User: An arginine on one helix of my target, a FlgN family protein from Halobacteroidaceae, hydrogen-bonds to the CDR3 backbone of a nanobody. What surrounds it?

Target: MVTKLIEILQAEYQIYQELYRLSEEKQEIIIDNRVEDLLEIIEEEQKEVQKIDQLEGKRIDILEKIAAKNSLQEGELSFDKLIELISEPQKSQLQEIRSDILELLEELQEINEINANLIRESLQLTDYTLELLTNSNIGKTNTYQKPGDKGQDSSDQQRRIIDQKV

Starting nanobody: EVQLVESGGGLVQPGGSLTLSCAASGFTFGNYNLAWYRQAPGKKRELVAFINLLHSTNYMDSVKGRFTISRDNAKNSVYLQMNSLRAEDTAVYYCAAIGLFDYGLSWGQGTLVTVSS

Backbone model:
Amino acid sequence: MVTKLIEILQAEYQIYQELYRLSEEKQEIIIDNRVEDLLEIIEEEQKEVQKIDQLEGKRIDILEKIAAKNSLQEGELSFDKLIELISEPQKSQLQEIRSDILELLEELQEINEINANLIRESLQLTDYTLELLTNSNIGKTNTYQKPGDKGQDSSDQQRRIIDQKV
Amino acid sequence: EVQLVESGGGLVQPGGSLTLSCAASGFTFGNYNLAWYRQAPGKKRELVAFINLLHSTNYMDSVKGRFTISRDNAKNSVYLQMNSLRAEDTAVYYCAAIGLFDYGLSWGQGTLVTVSS
């Protein structure tokens, strides 16, 4: 059972590695403003996420069996508890794959945040450019230079940025 | 220790809307999958909506198009926007979290949603 758990986690690690590679490619696509390529790579990301969802079902099934074998209820088998129940070499293997996955997830979350910020900056530039092209009269820009609109500031833009995290 | 606190439940008329919130603490929120479950009186607890740590979502068939799950990792919060509510949506709603290395879900205490005219 623990050997199968380690195999599932190793498979998940490989998928997170692929997601990181896709996030690196995605960053280049965003910087280059290649919109059609961006849509394609998002579709590829979704396929990898579906593989994670399938493996999560298998991980949960195995942990349920381990908990039952040790007379543990749902919610009683944490990682710390699991490590107490197993011996070497599987204990060290499980600790190592956990450490590797957590480190990779931090890197993945960091690059995804960078990519989200790059997308927001590109959208802000597009909005500004569109406003200049549609409102380019000398001394007029109603959506940008309306002195009476005191509520449209960086806080609204920050809220949109938060809503675009993926 | 994982802690989850639901809020936003209440009485609402059919066709109405309600937003449930769940504040989380005691864990690295970004590394957890989040879900909303519900339990009607005399029925089994059932999964309503799920959002993984990569922000992918899934819904039970009866709520698709009406309910939206979202997460805000900066606020350690998960939300359930419920629109077009029906009498059969009446239940206690539970926030749940599961880490990659845990067995079983960590649960909140629940918030009651009643849909009645």
């Amino acid at each position: 059972m623990v050997t199968k758990l380690i195999e599932i986690l190793q498979a998940e690690y490989q998928i997170y590695q692929e997601l990181y590679r896709l996030s690196e490619e995605k960053q280049e696509i965003i910087i280059d403003n290649r919109v059609e390529d961006l849509l394609e790579i998002i579709e590829e990301e979704q396929k990898e996420v579906q593989k994670i969802d399938q493996l999560e079902g298998k991980r949960i099934d195995i942990l349920e069996k381990i908990a039952a074998k040790n007379s543990l209820q749902e919610g009683e088998l944490s990682f710390d508890k699991l490590i107490e129940l197993i011996s070497e070499p599987q204990k060290s293997q499980l600790q190592e794959i956990r450490s590797d996955i957590l480190e990779l997830l931090e890197e993945l979350q960091e690059i995804n945040e960078i990519n989200a910020n790059l997308i927001r900056e590109s959208l802000q530039l597009t909005d500004y450019t569109l406003e200049l092209l549609t409102n380019s009269n000398i001394g007029k820009t109603n959506t940008y230079q309306k002195p009476g609109d005191k509520g449209q500031d960086s806080s609204d833009q920050q809220r949109r940025i938060i809503d675009q995290k993926v | 220790e994982v802690q989850l606190v639901e809020s936003g439940g209440g009485l609402v008329q059919p066709g109405g809307s309600l937003t449930l919130s769940c504040a989380a603490s005691g864990f690295t929120f970004g590394n957890y999958n989040l879900a909303w479950y519900r339990q009607a009186p005399g029925k089994k607890r059932e999964l309503v909506a799920f959002i993984n740590l990569l922000h992918s979502t899934n819904y039970m068939d009866s709520v698709k198009g009406r309910f939206t799950i979202s997460r805000d990792n900066a606020k350690n919060s998960v939300y359930l926007q419920m629109n077009s509510l029906r009498a059969e949506d009446t239940a206690v709603y539970y926030c749940a979290a599961i880490g990659l290395f845990d067995y079983g879900l960590s649960w909140g205490q629940g918030t009651l949603v009643t849909v009645s005219s």

Advisor: Every structure and outcome here is computed, with no binding measurements behind it. Numbering runs sequentially along each chain. That arginine, target R59, bonds to the backbone of binder L100 and D102. Nearby, binder F101 and Y103 rest against a mostly helical surface, while CDR1 reaches target Q109 and CDR2 meets target V49, D53 and L105.

User: Binder F101 sits among target L9, F79, R98, I101 and L102, and binder G104 grazes target G75. How would you categorise F101R/G104S: affinity-enhancing, reducing or neutral?

Advisor: It is predicted to reduce affinity, and the mutant has no reliable pose. A charge in that largely hydrophobic pocket is a plausible cause, but the two mutations cannot be separated.

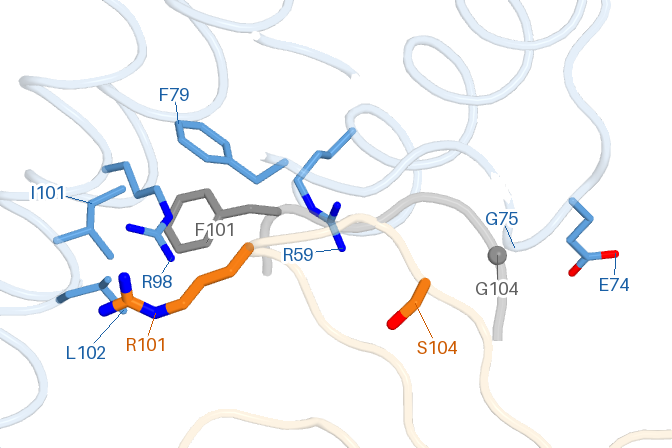
F101R/G104S laid onto the parent's pose, with old side chains gray, new ones orange and target residues, including F79, I101 and L102, blue. Only one of the repeated predictions is pictured each time, with dashes for its possible hydrogen bonds; the text goes by what most predictions agree on, which may be fewer bonds.

User: Binder G99 only brushes target R59. Does G99I improve complementarity?

Advisor: No, predicted binding worsens, and the nanobody's placement becomes uncertain. CDR3 may need glycine's small size or backbone freedom here.

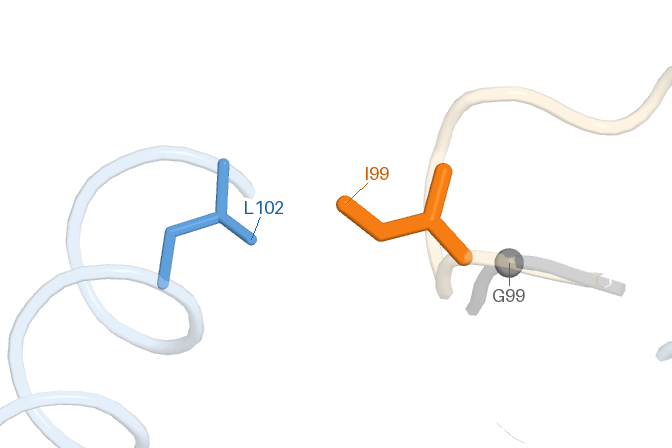
G99I beside target L102.

User: I only have budget for mutants that improve binding. Does L100E qualify, given that binder L100 bonds to target R59 through its backbone?

Advisor: It doesn't; modelled binding goes down, with no dependable pose. Glutamate could in principle pair with the arginine, but replacing a hydrophobic side chain with one that prefers water may cost more.

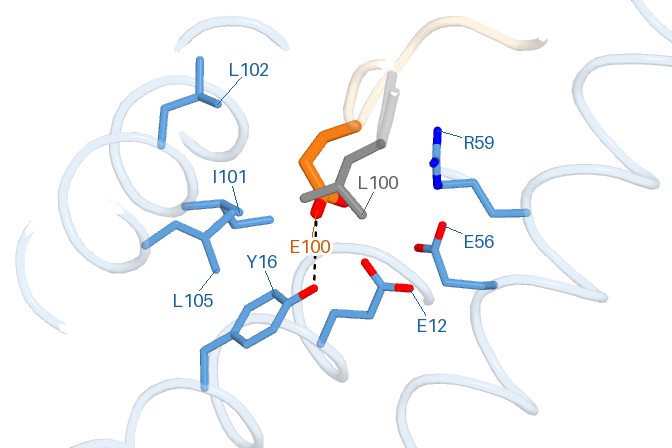
L100E among target Y16, E56, R59 and L105.

User: The backbone of binder G30 bonds to target Q109, and binder N58 skims target D53. Does G30R/N58S weaken binding?

Advisor: No, it is predicted to strengthen it, and this mutant becomes the parent. R30 keeps the backbone bond, lies against target Q109 and forms a salt bridge with target E106, while S58 makes no lasting contact. The pose shifts, moving binder L54 from target V49 to L108. The charge pair is the likeliest benefit, although neither mutation is tested alone.

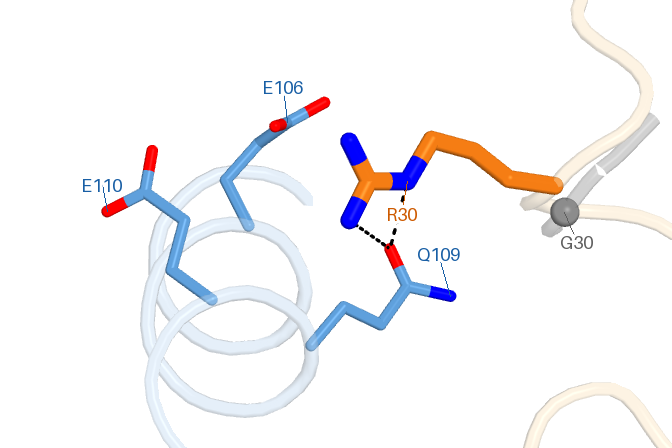
G30R with target E106, Q109 and E110.

User: Binder I98 lightly touches target R59 and I60. Which category does I98W fall into?

Advisor: Affinity-reducing, by prediction. W98 only grazes target E56 and R59, so the large ring seems to add bulk without useful packing.

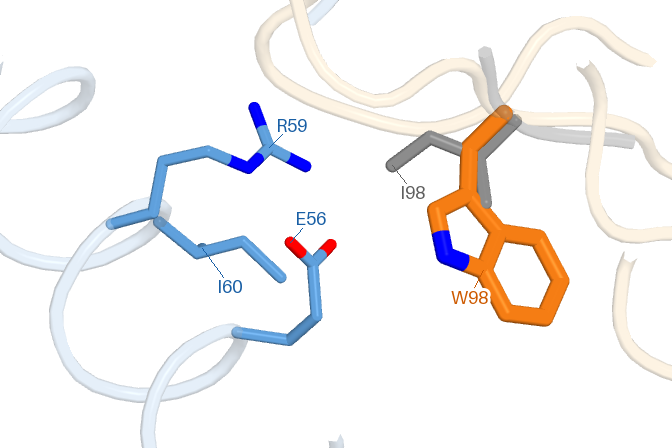
I98W near target E56, R59 and I60.

User: Binder F50 has no persistent target contact, while L54 rests on target Y16 and L108. Does F50L/L54G make a better fit?

Advisor: No, computed binding worsens sharply, and no trustworthy pose emerges. Glycine leaves no side chain to cover that hydrophobic patch, though F50L might also disturb the nanobody's own packing.

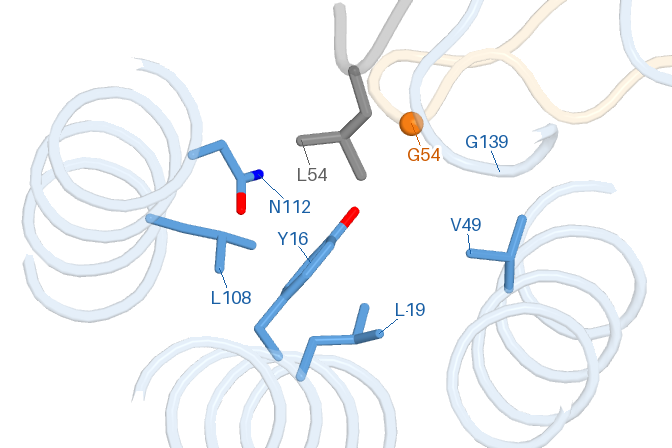
L54G with target Y16, L19, V49 and L108.

User: Back to binder F101, in the pocket of target L9, F79, R98, I101 and L102. Does F101Y earn a place in my budget?

Advisor: It doesn't; predicted binding falls steeply, and the pose is unresolved. Tyrosine adds only a hydroxyl, which suggests that the pocket lacks either the room or a hydrogen-bond partner for it.

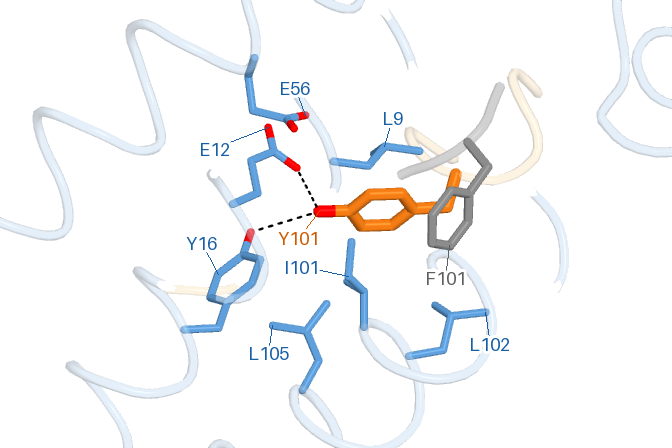
F101Y among target L9, I101, L102 and L105.

User: Binder L53 leans on target L105, and binder Y103 on target I60, L63, E64, A67 and E74. Does L53W/Y103H weaken binding?

Advisor: Yes, greatly in the prediction, which gives no reliable placement. Tryptophan may crowd the helix, and histidine offers less hydrophobic surface than tyrosine. Either or both could be responsible.

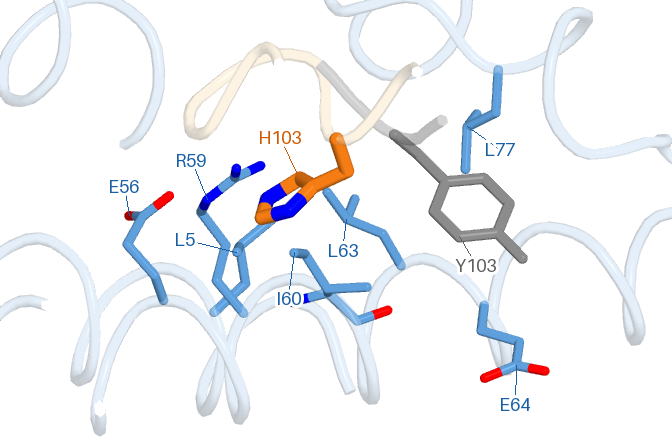
Y103H laid onto the parent's pose, near target I60, L63, E64 and L77.

User: Binder D102 bonds to target R59 through its backbone. Is D102I enhancing, reducing or neutral?

Advisor: It reduces predicted affinity. The pose shifts, the bond disappears, and I102 merely brushes target R59, L63, S78 and F79. A branched, hydrophobic side chain may alter the loop shape that presents the backbone to the arginine.

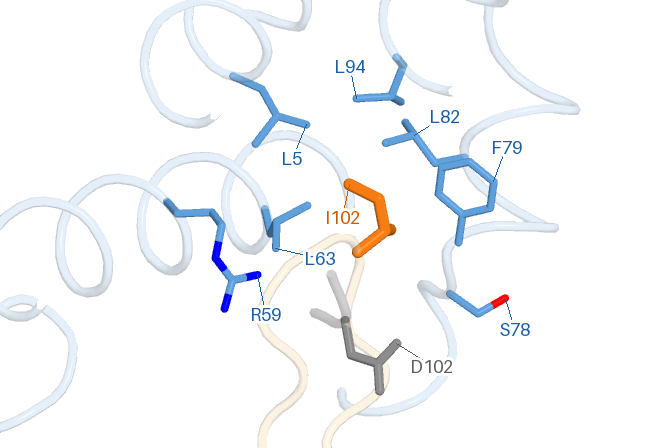
D102I with target R59, L63, S78 and F79.

User: Binder Y103 spans target I60, L63, E64, A67 and E74. Does Y103P improve complementarity?

Advisor: No, binding is expected to worsen. In a shifted pose, P103 meets target L63 and L77, and binder D102 loses its bond to target R59. Proline probably covers too little of the surface while constraining the neighbouring backbone.

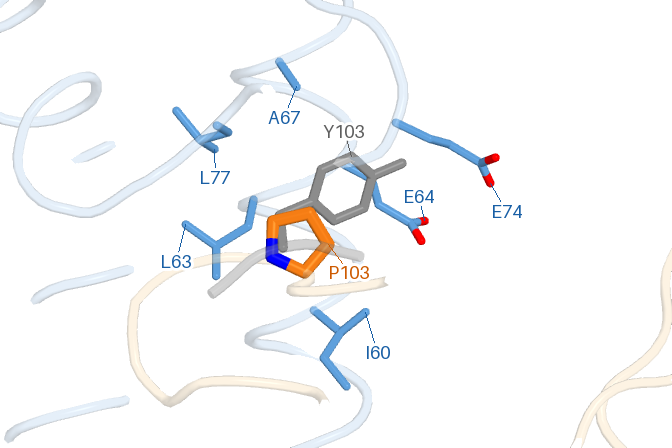
Y103P with target I60, L63, E64 and L77.

User: Binder L53 lies against target L105. Does L53V qualify for the budget?

Advisor: It qualifies; predicted binding goes up, making this the new parent. V53 still contacts target L105 and adds a backbone hydrogen bond to target Q109. The pose shifts, and binder N31 now meets target L102. The shorter side chain may let both loops settle closer to the helix while preserving the hydrophobic contact.

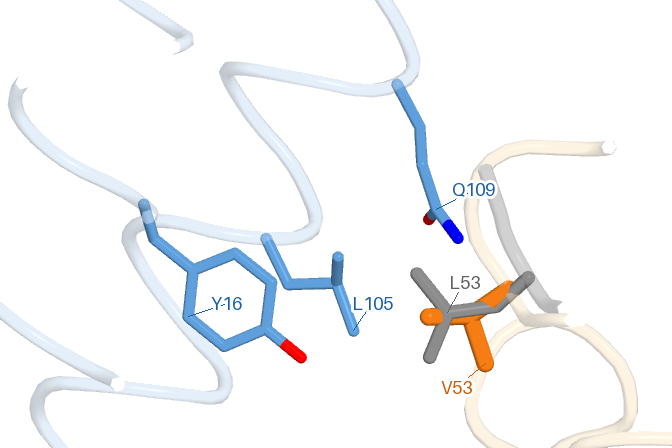
L53V with target Y16, L105 and Q109.

User: In this parent, binder D102 keeps its backbone bond to target R59, rests on target S78 and hydrogen-bonds to the backbone of target F79. Does D102L weaken binding?

Advisor: Yes, the predicted loss is large, and the pose is uncertain. Leucine resembles aspartate in shape, but its side chain cannot accept a hydrogen bond, so polarity probably matters beside this target loop.

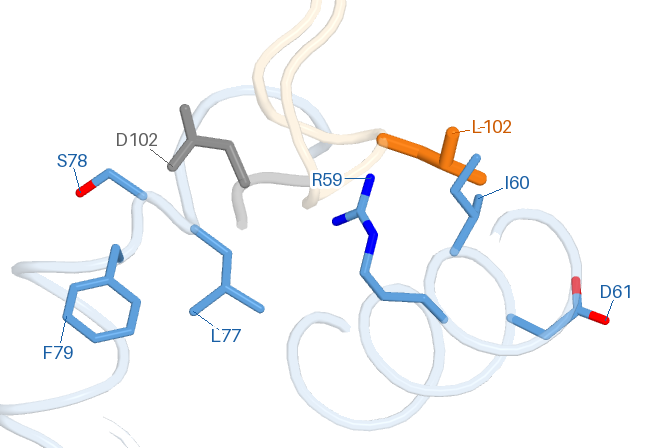
D102L laid onto the parent's pose, near target R59, S78 and F79.

User: Binder N33 just reaches target E56. How would you categorise N33I?

Advisor: Strongly affinity-reducing, as modelled. The pose shifts, and binder I33 and F50 press on target E56. Binder Y37 hydrogen-bonds to target E64, and binder R45 forms a salt bridge with target E74. Meanwhile, binder N31 loses target L102, V53 loses its bond to target Q109, and F101 loses target I101. The new contacts apparently cannot make up for a looser fit along that helix.

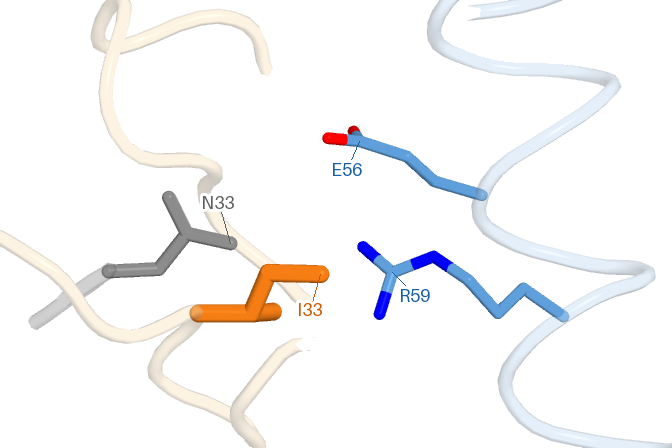
N33I beside target E56 and R59.

User: Does D102Y improve the fit where the binder's aspartate meets target R59, S78 and F79?

Advisor: No, computed binding is far worse, with no dependable pose. Tyrosine's hydroxyl seems a poor substitute for a compact carboxylate, and the ring may be too bulky.

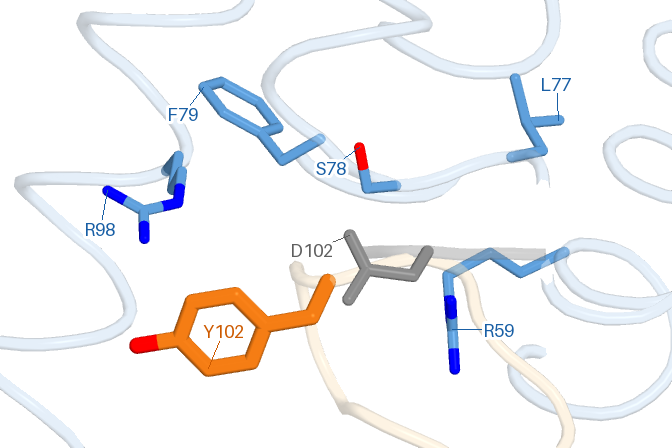
D102Y with target R59, L77, S78 and F79.

User: Binder Y59 has no stable target contact, whereas D102 engages target R59, S78 and F79. Is Y59A/D102Y worth funding?

Advisor: It isn't; predicted binding drops far below the parent's, again without a reliable pose. D102Y alone is enough for a large loss, so this says little about Y59A.

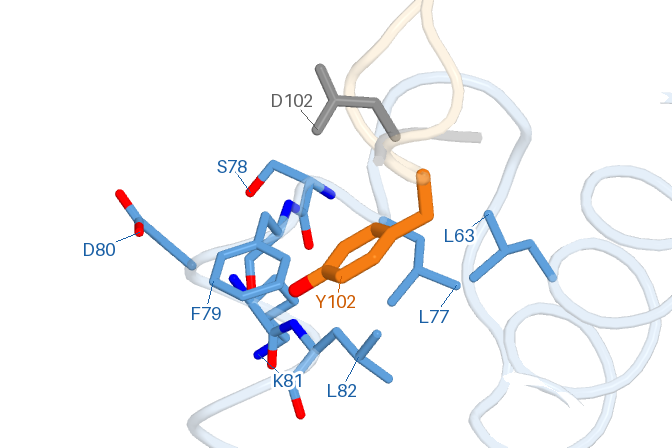
D102Y from the double mutant, laid onto the parent's pose near target L77, S78 and F79.

User: Binder I98 makes no consistent target contact in the current parent. Does I98R weaken binding?

Advisor: No, it strengthens predicted binding and is carried forward. Binder R98 lies against target I60, and binder N52 regains a hydrogen bond to target D53. Hydrogen bonds from binder G99, D102 and Y103 to target R59, F79 and G75, respectively, are lost. Arginine's long, flexible chain may reach the isoleucine while keeping its charge in water, though such mixed changes leave the cause uncertain.

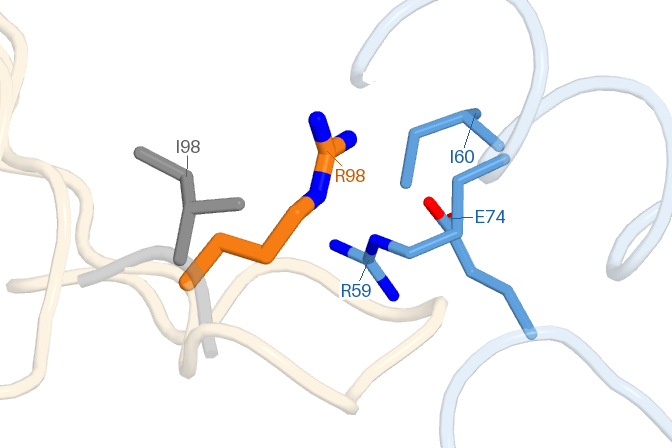
I98R with target R59, I60 and E74.

User: With binder R98 resting on target I60, where does R98K belong: enhancing, reducing or neutral?

Advisor: It is predicted to be affinity-reducing. K98 only skims target R59 and I60. Binder L54 gains contact with target L105, and F101 a backbone bond to target R59, but binder R30 stops packing against target Q109 and N52 loses its bond to target D53. Positive charge alone seems insufficient, and arginine's reach or flat guanidinium group may matter.

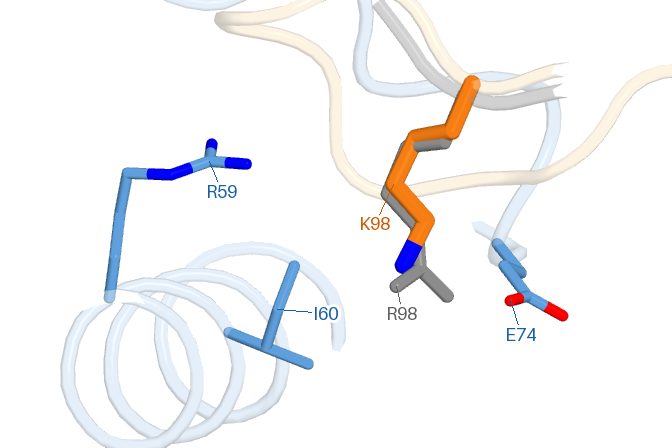
R98K with target R59, I60 and E74.

User: Which design comes out best, and what does this target want?

Advisor: G30R/L53V/N58S/I98R ranks far above the start, with a confidently predicted interface.

Its sequence: EVQLVESGGGLVQPGGSLTLSCAASGFTFRNYNLAWYRQAPGKKRELVAFINVLHSTSYMDSVKGRFTISRDNAKNSVYLQMNSLRAEDTAVYYCAARGLFDYGLSWGQGTLVTVSS

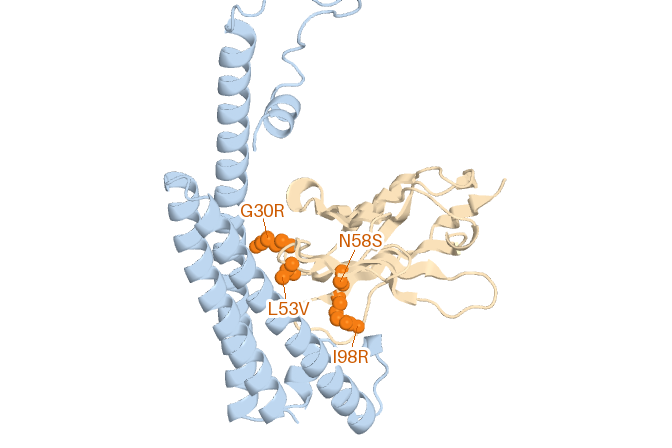
The final complex, with the target pale blue, the binder pale orange and side chains that differ from the start as orange spheres.

The predictions favor a CDR3 with phenylalanine at 101 in the hydrophobic pocket around target F79 and L102, and tyrosine at 103 across the patch around target I60 and L63. They prefer binder G99, L100 and D102 in the stretch that offers its backbone to target R59, and arginine at 98 against target I60.

In the other loops, they favor arginine at 30 facing target E106, a compact valine at 53 on target L105, and leucine at 54 over target Y16 and L108, although the evidence for 30 and 54 comes from double mutants. Binder N31 and N52 add contacts with target L102 and D53.

They disfavor a hydroxyl or probably a charge at binder position 101, hydrophobic or aromatic replacements at 102, proline at 103, glutamate at 100, and tryptophan or lysine at 98. Isoleucine at 33 or 99 also fares poorly, so a position with little target contact is not necessarily free to change.